Designing a minibinder against a frog P-30-like protein

A glutamate marks this site on a P-30-like protein from Hyloidea, placing a negative charge in a loop just beyond a short, valine-rich helix. The starting binder has 63 residues and meets the site with two helices and the loop between them. Every structure and outcome below is a computer prediction, reflecting a model's appraisal of the interface rather than a measurement.

Target sequence: MYVPPQTSSPEMSSTSPMLLLVGFLLSLPNLNLSAGEKWVAFKENHITSSMVVNCDVVMAGECKEAHSFIHTNASILEKVCQYITGAKNISRSKEFTVSTCEKQQNANTTCSYGEAKVQKGAICLTCRNRKPVEFVKMGSC

Starting binder: SREAQIRFLRRALRALQTKKRNIQETMRNRGNLSGEFRRRLNRKLRRVDASIRAVERMLRALQ

A model of the two together, with the target as the first chain:
């Protein structure tokens, strides 16, 4: 669920900003996630065991410009980060197959995705506390 | 202001309800989904439902 960041206008009183802050903080559970919880979300959001990605299914309910799925098993990616105790972007030179769903450009404003764009190559991940927590991009960091 | 917060939350609620309907329609229109994709859609529905309930709680607190 997305709730915009607090962008209080200059005319808001101190009482009103407190209510906005409380409402905003309660609506942003992903900002308070541990590295372990982020790893669970990473697996759901960026790893697939399927050979083919159906973008209309995996992007259902979403209207973002692009999103990528790595065709691999989670244990391979977990090992990339197993010795990274802080936060660090790590490149993996192993050739990965990645499917990217890109929003189709149309004037009717309906969010739709076509066939996944399939690429092979290195990937850049963010590790935190020994877990993959973010897919940064195809290629080296 | 409180009124601006209420308007924002009502817009968020409508967006979440629309997101929920879109996911449900995808499930209906794709009758033979793989287990992985069906599980993904069910998890999306659970998260959207939780978000709807959270927004409803915030609205009750402001009204």
């Amino acid at each position: 669920m997305y709730v915009p960041p607090q962008t209080s206008s200059p005319e808001m009183s101190s009482t009103s900003p407190m209510l906005l802050l409380v409402g905003f903080l309660l609506s942003l559970p992903n900002l308070n996630l541990s590295a372990g919880e982020k790893w669970v979300a990473f697996k759901e959001n960026h790893i697939t065991s399927s050979m083919v990605v159906n973008c209309d299914v995996v992007m259902a309910g979403e209207c973002k410009e692009a999103h990528s799925f790595i065709h691999t098993n989670a244990s391979i990616l977990e090992k990339v980060c197993q010795y990274i105790t802080g936060a660090k972007n790590i490149s993996r030179s192993k050739e990965f197959t990645v499917s990217t769903c890109e929003k189709q450009q149309n004037a009717n404003t309906t969010c739709s995705y076509g066939e996944a764009k399939v690429q092979k190559g290195a990937i850049c991940l963010t590790c935190r506390n020994r877990k993959p927590v973010e897919f940064v991009k195809m290629g080296s960091c | 202001s409180r009124e601006a917060q209420i308007r924002f939350l009502r817009r968020a609620l409508r967006a979440l309800q629309t997101k929920k309907r879109n996911i449900q329609e995808t499930m209906r229109n794709r009758g033979n989904l793989s287990g992985e994709f069906r599980r993904r859609l069910n998890r999306k529905l659970r998260r959207v439902d939780a978000s709807i309930r959270a927004v409803e709680r915030m609205l009750r607190a402001l009204q």

That glutamate, the target's Glu62, begins in salt bridges with the binder's Lys19 and Lys44. Nearby, the target's Val57, Val58 and Ala60 offer nonpolar surface, and its Thr48, Ser49 and Ser50 offer hydrogen bonds. All substitutions are in the binder, and each mutant is compared with the incumbent, the best design so far.

1. On the model's reading, Ile23Lys with Arg43Lys is a large loss for binding. Ile23, in the first helix, rests on the target's Ala60, while Arg43, in the second, pairs with the target's Glu44. The mutant has no reliable pose. A charge placed against alanine's methyl group is a plausible cause, but the shorter reach of Lys43 may also matter.

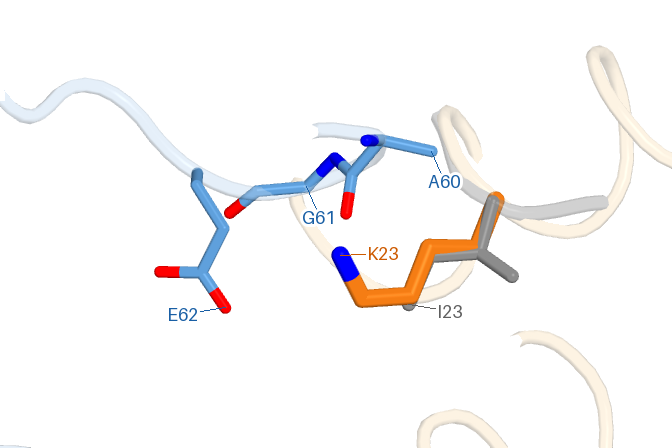
Ile23Lys, laid onto the earlier pose near target Ala60, Gly61 and Glu62, with the old side chain gray, the new one orange and target residues blue. In every panel, a dashed line is a polar contact in that particular model; some don't hold up in repeat predictions, and the text doesn't count them.

2. With Gln5Lys and Thr26Ala, the binder is predicted to grip the target less well. Both lie in the first helix, where Gln5 has no lasting contact and Thr26 lies against the target's Val57 and Ala60. The mutant cannot be placed with confidence. Alanine would cover less of that surface, making it the likelier, though unproven, cause.

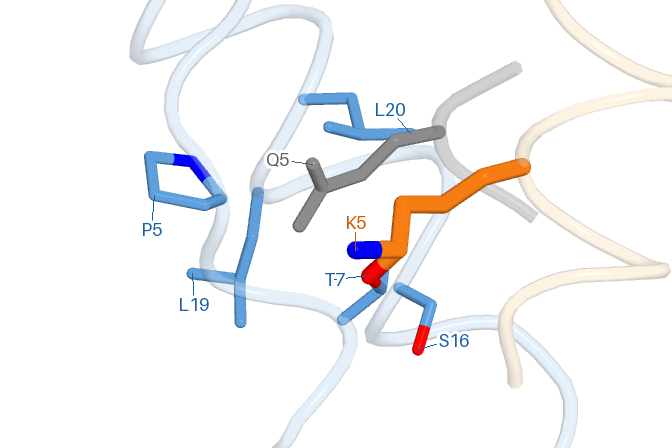
Gln5Lys, with target Pro5, Thr7, Ser16, Leu19 and Leu20.

3. Arg30Asn modifies the binder's loop, and predicted affinity rises. Arg30 forms a salt bridge with the target's Asp56 and leans on Val57, whereas asparagine only grazes the target's Asn54 and Val57. The contacts do not explain the gain, though they show that this salt bridge is dispensable. The mutant becomes the incumbent.

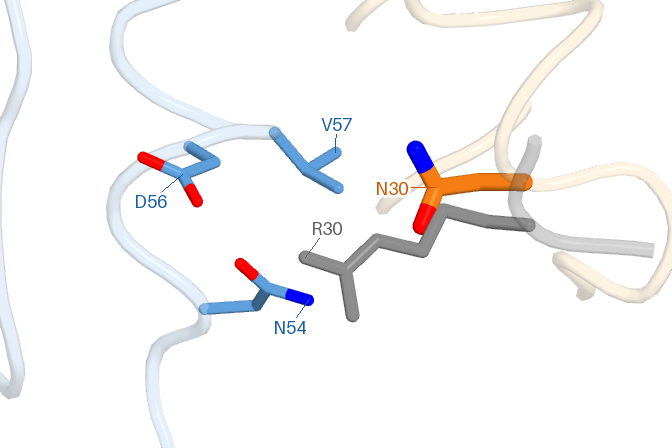
Arg30Asn, with target Asn54, Asp56 and Val57.

4. Modelling Phe37Tyr with Ser51Lys suggests much poorer binding. In the second helix, Phe37 sits against the target's Ser50, Val57 and Val58, while Ser51 has no regular partner. No dependable pose emerges, so this mutant alone cannot distinguish the effect of the added hydroxyl from that of the long, charged lysine.

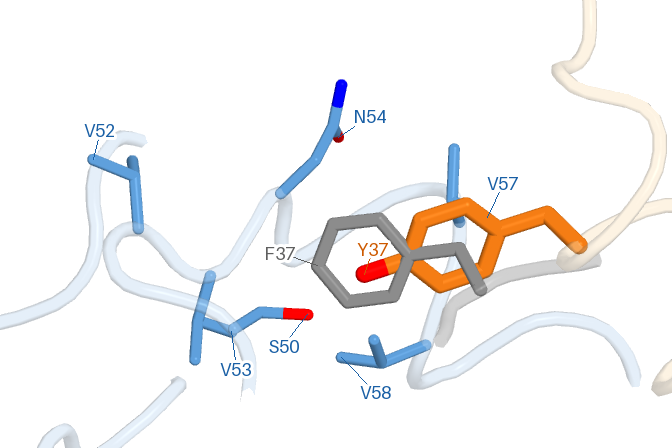
Phe37Tyr, with target Ser50, Asn54, Val57 and Val58.

5. Given Phe8Arg and Thr26Lys, the binder's hold is expected to loosen greatly. Position 8, in the first helix, makes no steady contact before or after. Lys26 keeps the target's Ala60 but loses Val57, and as the pose shifts, the binder's Glu36 and Arg43 stop packing against target Thr48 and Glu44, respectively. Lysine may suit this nonpolar patch poorly, although Arg8 could contribute.

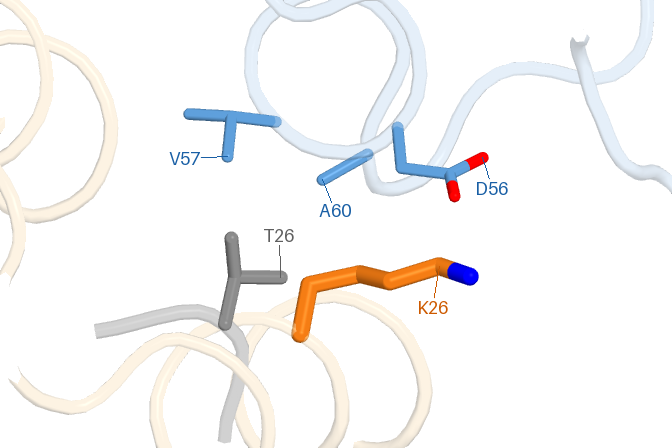
Thr26Lys, with target Asp56, Val57 and Ala60.

6. By the model's account, Glu36Arg with Arg40Gly is a severe loss for binding. In the second helix, Glu36 hydrogen-bonds to the target's Thr48, Ser49 and Ser50, while Arg40 bonds to the backbone of target Glu44 and lies along Val58 and Phe69. The mutant finds no convincing pose. Arginine cannot replace glutamate as a hydrogen-bond acceptor, and glycine both removes a side chain and tends to destabilize helices, so either could be responsible.

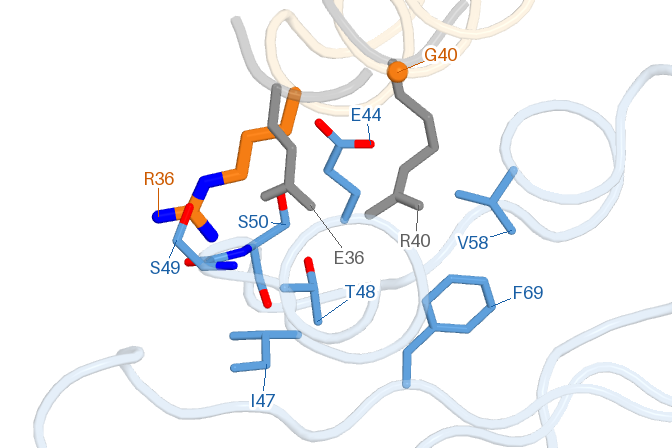
Glu36Arg and Arg40Gly, laid onto the earlier pose near target Glu44, Thr48, Ser49, Ser50, Val58 and Phe69.

7. With Phe8Ile and Arg11Tyr, the binder is predicted to grip about as well as before. Neither of these first-helix positions consistently touches the target in either design, which probably explains the indifference. The incumbent stays.

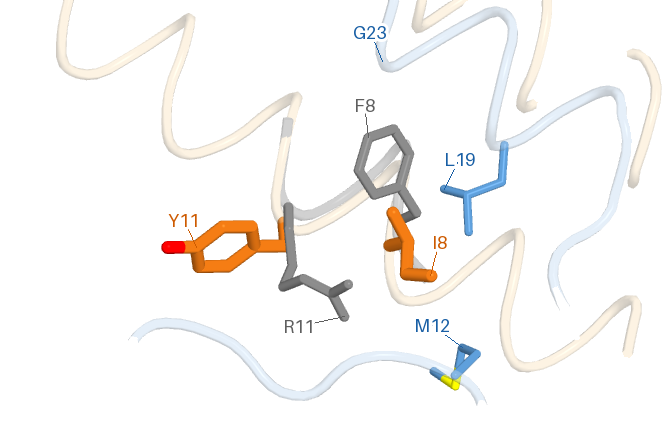
Phe8Ile and Arg11Tyr, with target Met12, Leu19 and Gly23.

8. Phe37Tyr and Lys44Arg alter the second helix, and computed affinity holds about steady. Tyr37 keeps the target's Val57 and Val58, and trades Ser50 for a hydrogen bond to the backbone of Asn54. Arg44, like lysine, bonds to the backbone of target Val58 and Ala60 and pairs with Glu62. Elsewhere, binder Ile23 gains target Gly61, while binder Leu33 and Glu36 lose target Val57 and Ser50, respectively. Tyrosine is tolerated here, which casts suspicion on Ser51Lys in mutant 4. Neither substitution is kept.

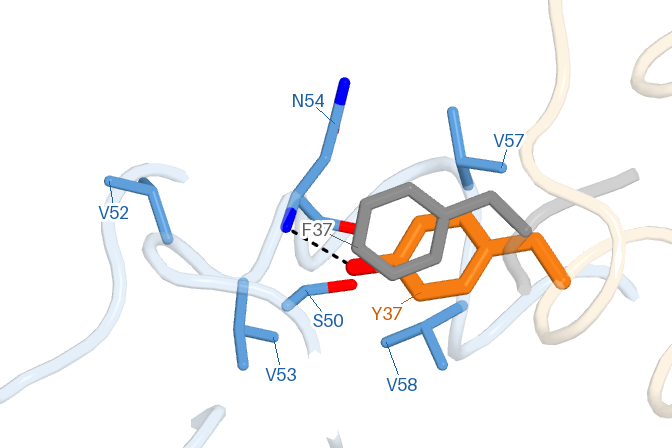
Phe37Tyr, with target Ser50, Asn54, Val57 and Val58.

9. Modelling Leu41Met with Lys44Ile points to far weaker binding. Leu41, in the second helix, touches the target's Val57, and the mutant yields no trustworthy pose. Methionine is a fairly mild replacement, but isoleucine can make neither the side-chain hydrogen bonds nor the salt bridge that lysine and arginine supply at position 44. That loss is the more probable explanation.

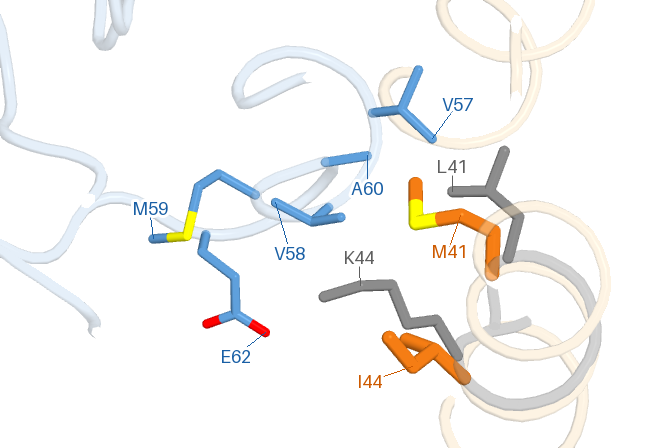
Lys44Ile and Leu41Met, laid onto the earlier pose near target Val57, Val58, Ala60 and Glu62.

10. Provided Phe8Met and Glu36Asp are present, the predicted hold loosens. Position 8 still has no stable partner. Asp36 bonds to the target's Thr48 and Ser50 but lacks glutamate's bonds to Ser49 and the loop backbone. The pose shifts, bringing binder Phe37 against target Val53. Since the charge is conserved, the result suggests that reach matters, aspartate being one methylene shorter.

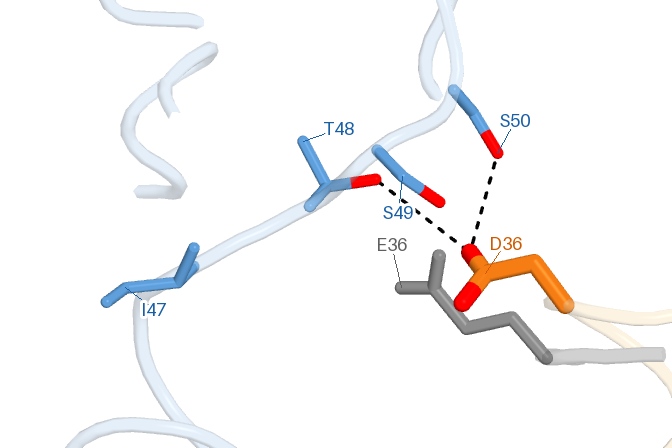
Glu36Asp, with target Ile47, Thr48, Ser49 and Ser50.

11. As the model sees it, Asn22Thr with Glu36Arg is a loss for binding. Asn22, in the first helix, bonds to the backbone of target Gly61, which threonine hardly reaches. Arg36 abandons the threonine and serines to lie against the target's Lys43, Glu44 and Ile47. In the shifted pose, binder Ile23 slides from target Ala60 to Gly61, and binder Phe37 moves from target Ser50 and Val57 to Thr48 and Phe69. Both substitutions remove hydrogen bonds, so their shares are uncertain.

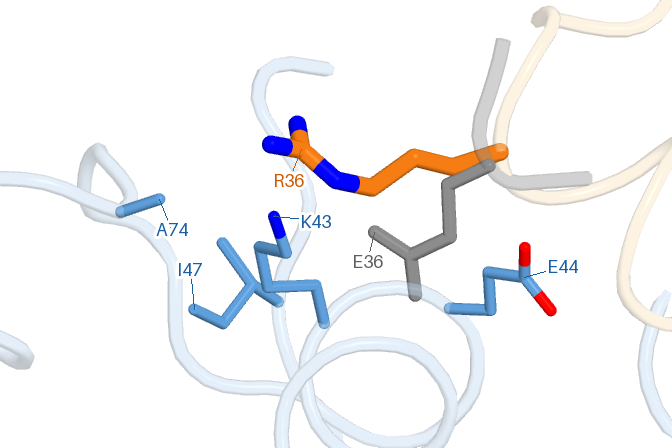
Glu36Arg, with the old binder laid onto the new pose near target Lys43, Glu44 and Ile47.

12. With Thr26Ile and Phe37Met, the modelled grip is worse. Ile26 retains the target's Val57 and Ala60, while Met37 retains Val57 and Val58 but loses Ser50. The pose shifts, and binder Lys44 now packs against target Ala60. Such modest changes do not account clearly for the decline, but nonpolar side chains alone evidently do not guarantee a fit here.

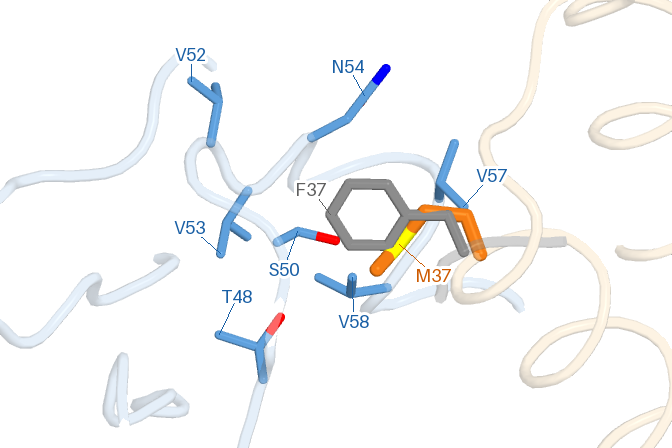
Phe37Met, with target Ser50, Val57 and Val58.

13. Leu33Phe changes the binder's loop, and predicted affinity falls sharply. Leucine touches the target's Val57, whereas the phenylalanine mutant has no settled pose. As the only substitution, it bears the responsibility. The larger, rigid ring may crowd the interface or disturb the turn between the helices.

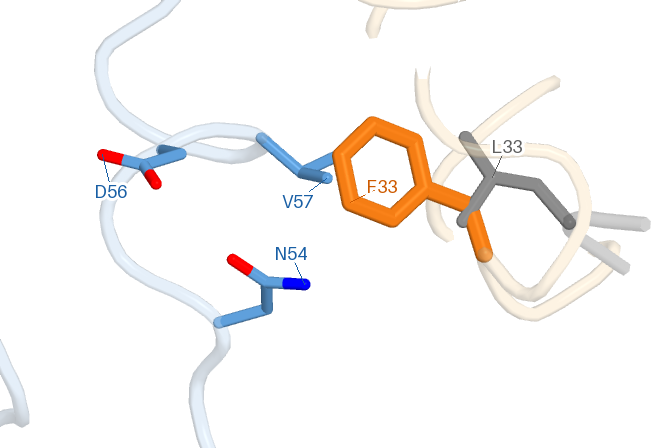
Leu33Phe, laid onto the earlier pose near target Asn54, Asp56 and Val57.

14. Modelling Lys19Ile with Leu33Trp suggests much poorer binding. The binder adopts a different pose altogether. Position 19, in the first helix, leaves the target's Gly61 and Glu62 for Leu28, Leu31 and Asn32, while position 33 leaves target Val57 for Ala41 and Glu44. A second aromatic at position 33 fits the inference that bulk is unwelcome there, although Ile19 may share the blame.

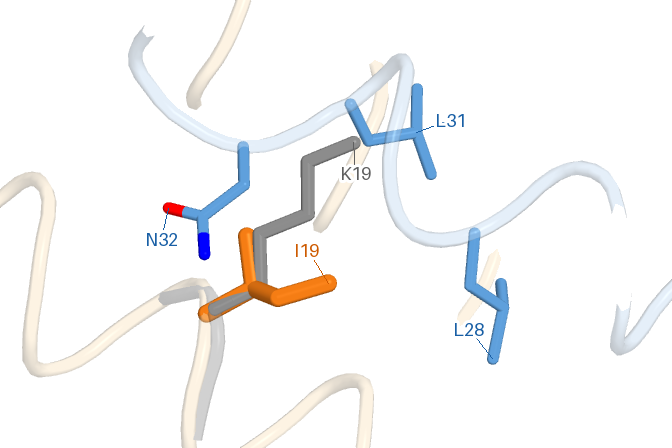
Lys19Ile, with the old binder laid onto the new pose near target Leu28, Leu31 and Asn32.

15. Given Lys19Arg and Ser51Ala, the binder's hold is expected to tighten. Arg19 gives up lysine's salt bridge with target Glu62, bonds to the backbone of Gly61 and lies against Val22 and Leu26. Ala51 touches the target's Leu25, where serine had no steady contact. The pose shifts, with binder Leu16 reaching target Val22 and Leu26, and binder Ile23 reaching Gly61. Meanwhile binder Glu36 and Phe37 lose target Ser50 and Val57, respectively. Engaging this additional hydrophobic helix plausibly explains the gain, though neither substitution can claim it alone. Both enter the incumbent.

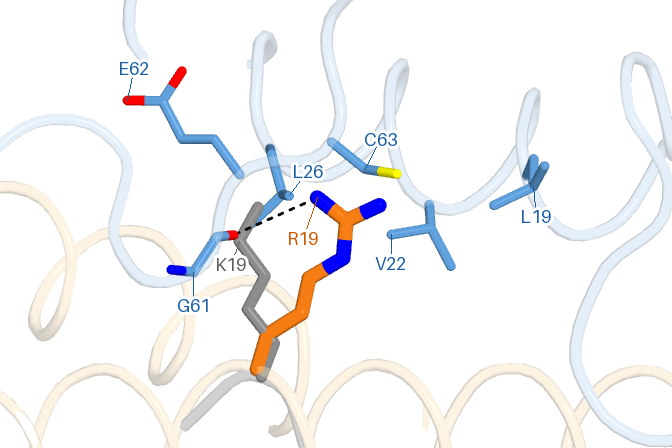
Lys19Arg, with the old binder laid onto the new pose near target Val22, Leu26, Gly61 and Glu62.

16. In the model's judgment, Gln5Lys with Phe37Asn is a gain for binding. Gln5 only brushes the target's Met1, and lysine has no lasting contact. Position 37 exchanges target Ser50 and Val58 for Val57. Binder Arg40 trades its bonds with target Val58 and Glu62 for the backbone of Glu44 and Ile47, binder Arg47 bonds to the backbone of target Leu26, and binder Leu33 loses target Val57. The smaller asparagine may let its neighbors settle, though its effect is not isolated. Both substitutions are kept, and Lys5 appearing here strengthens the case against Thr26Ala in mutant 2.

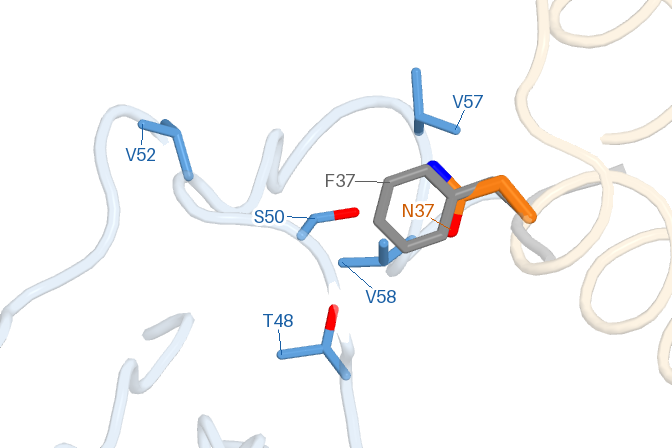
Phe37Asn, with target Thr48, Ser50, Val57 and Val58.

The best design overall carries Gln5Lys, Lys19Arg, Arg30Asn, Phe37Asn and Ser51Ala. It is predicted to bind far better than the start, with a confidently modelled interface.

Final binder: SREAKIRFLRRALRALQTRKRNIQETMRNNGNLSGENRRRLNRKLRRVDAAIRAVERMLRALQ

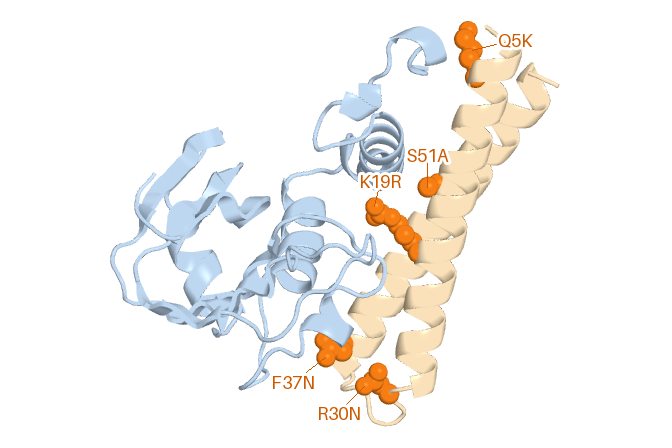
The final complex, with the target pale blue, the binder pale orange and the side chains that differ from the start as orange spheres.

The predictions favor a binder that covers two nonpolar patches. On the target helix running from Pro17 to Leu26, the binder places Phe8, Ala15, Leu16, Val48 and the small Ala51, together with the long side chains of Arg19 and Arg47. On the target's Val57 and Ala60, it places the compact Ile23, Thr26 and Asn37, so position 37 need not be aromatic.

Around these patches, the predictions favor polar side chains that reach the target's backbone. Binder Glu36 suits target Thr48 and Ser49, binder Arg19 and Asn22 suit target Gly61, and binder Arg40 suits target Glu44 and Ile47. Position 44 appears to need lysine or arginine for the target's Val58, Ala60 and Glu62. Binder Arg43 keeps its salt bridge to target Glu44, but those from positions 19 and 30 can be spared.

The clearest thing to avoid is an aromatic ring at binder position 33. Less certainly, because they come paired with other changes, the predictions disfavor lysine at 23 or 51, replacing Thr26, shortening or reversing the charge of Glu36, and removing the hydrogen-bond donors at 22, 40 or 44.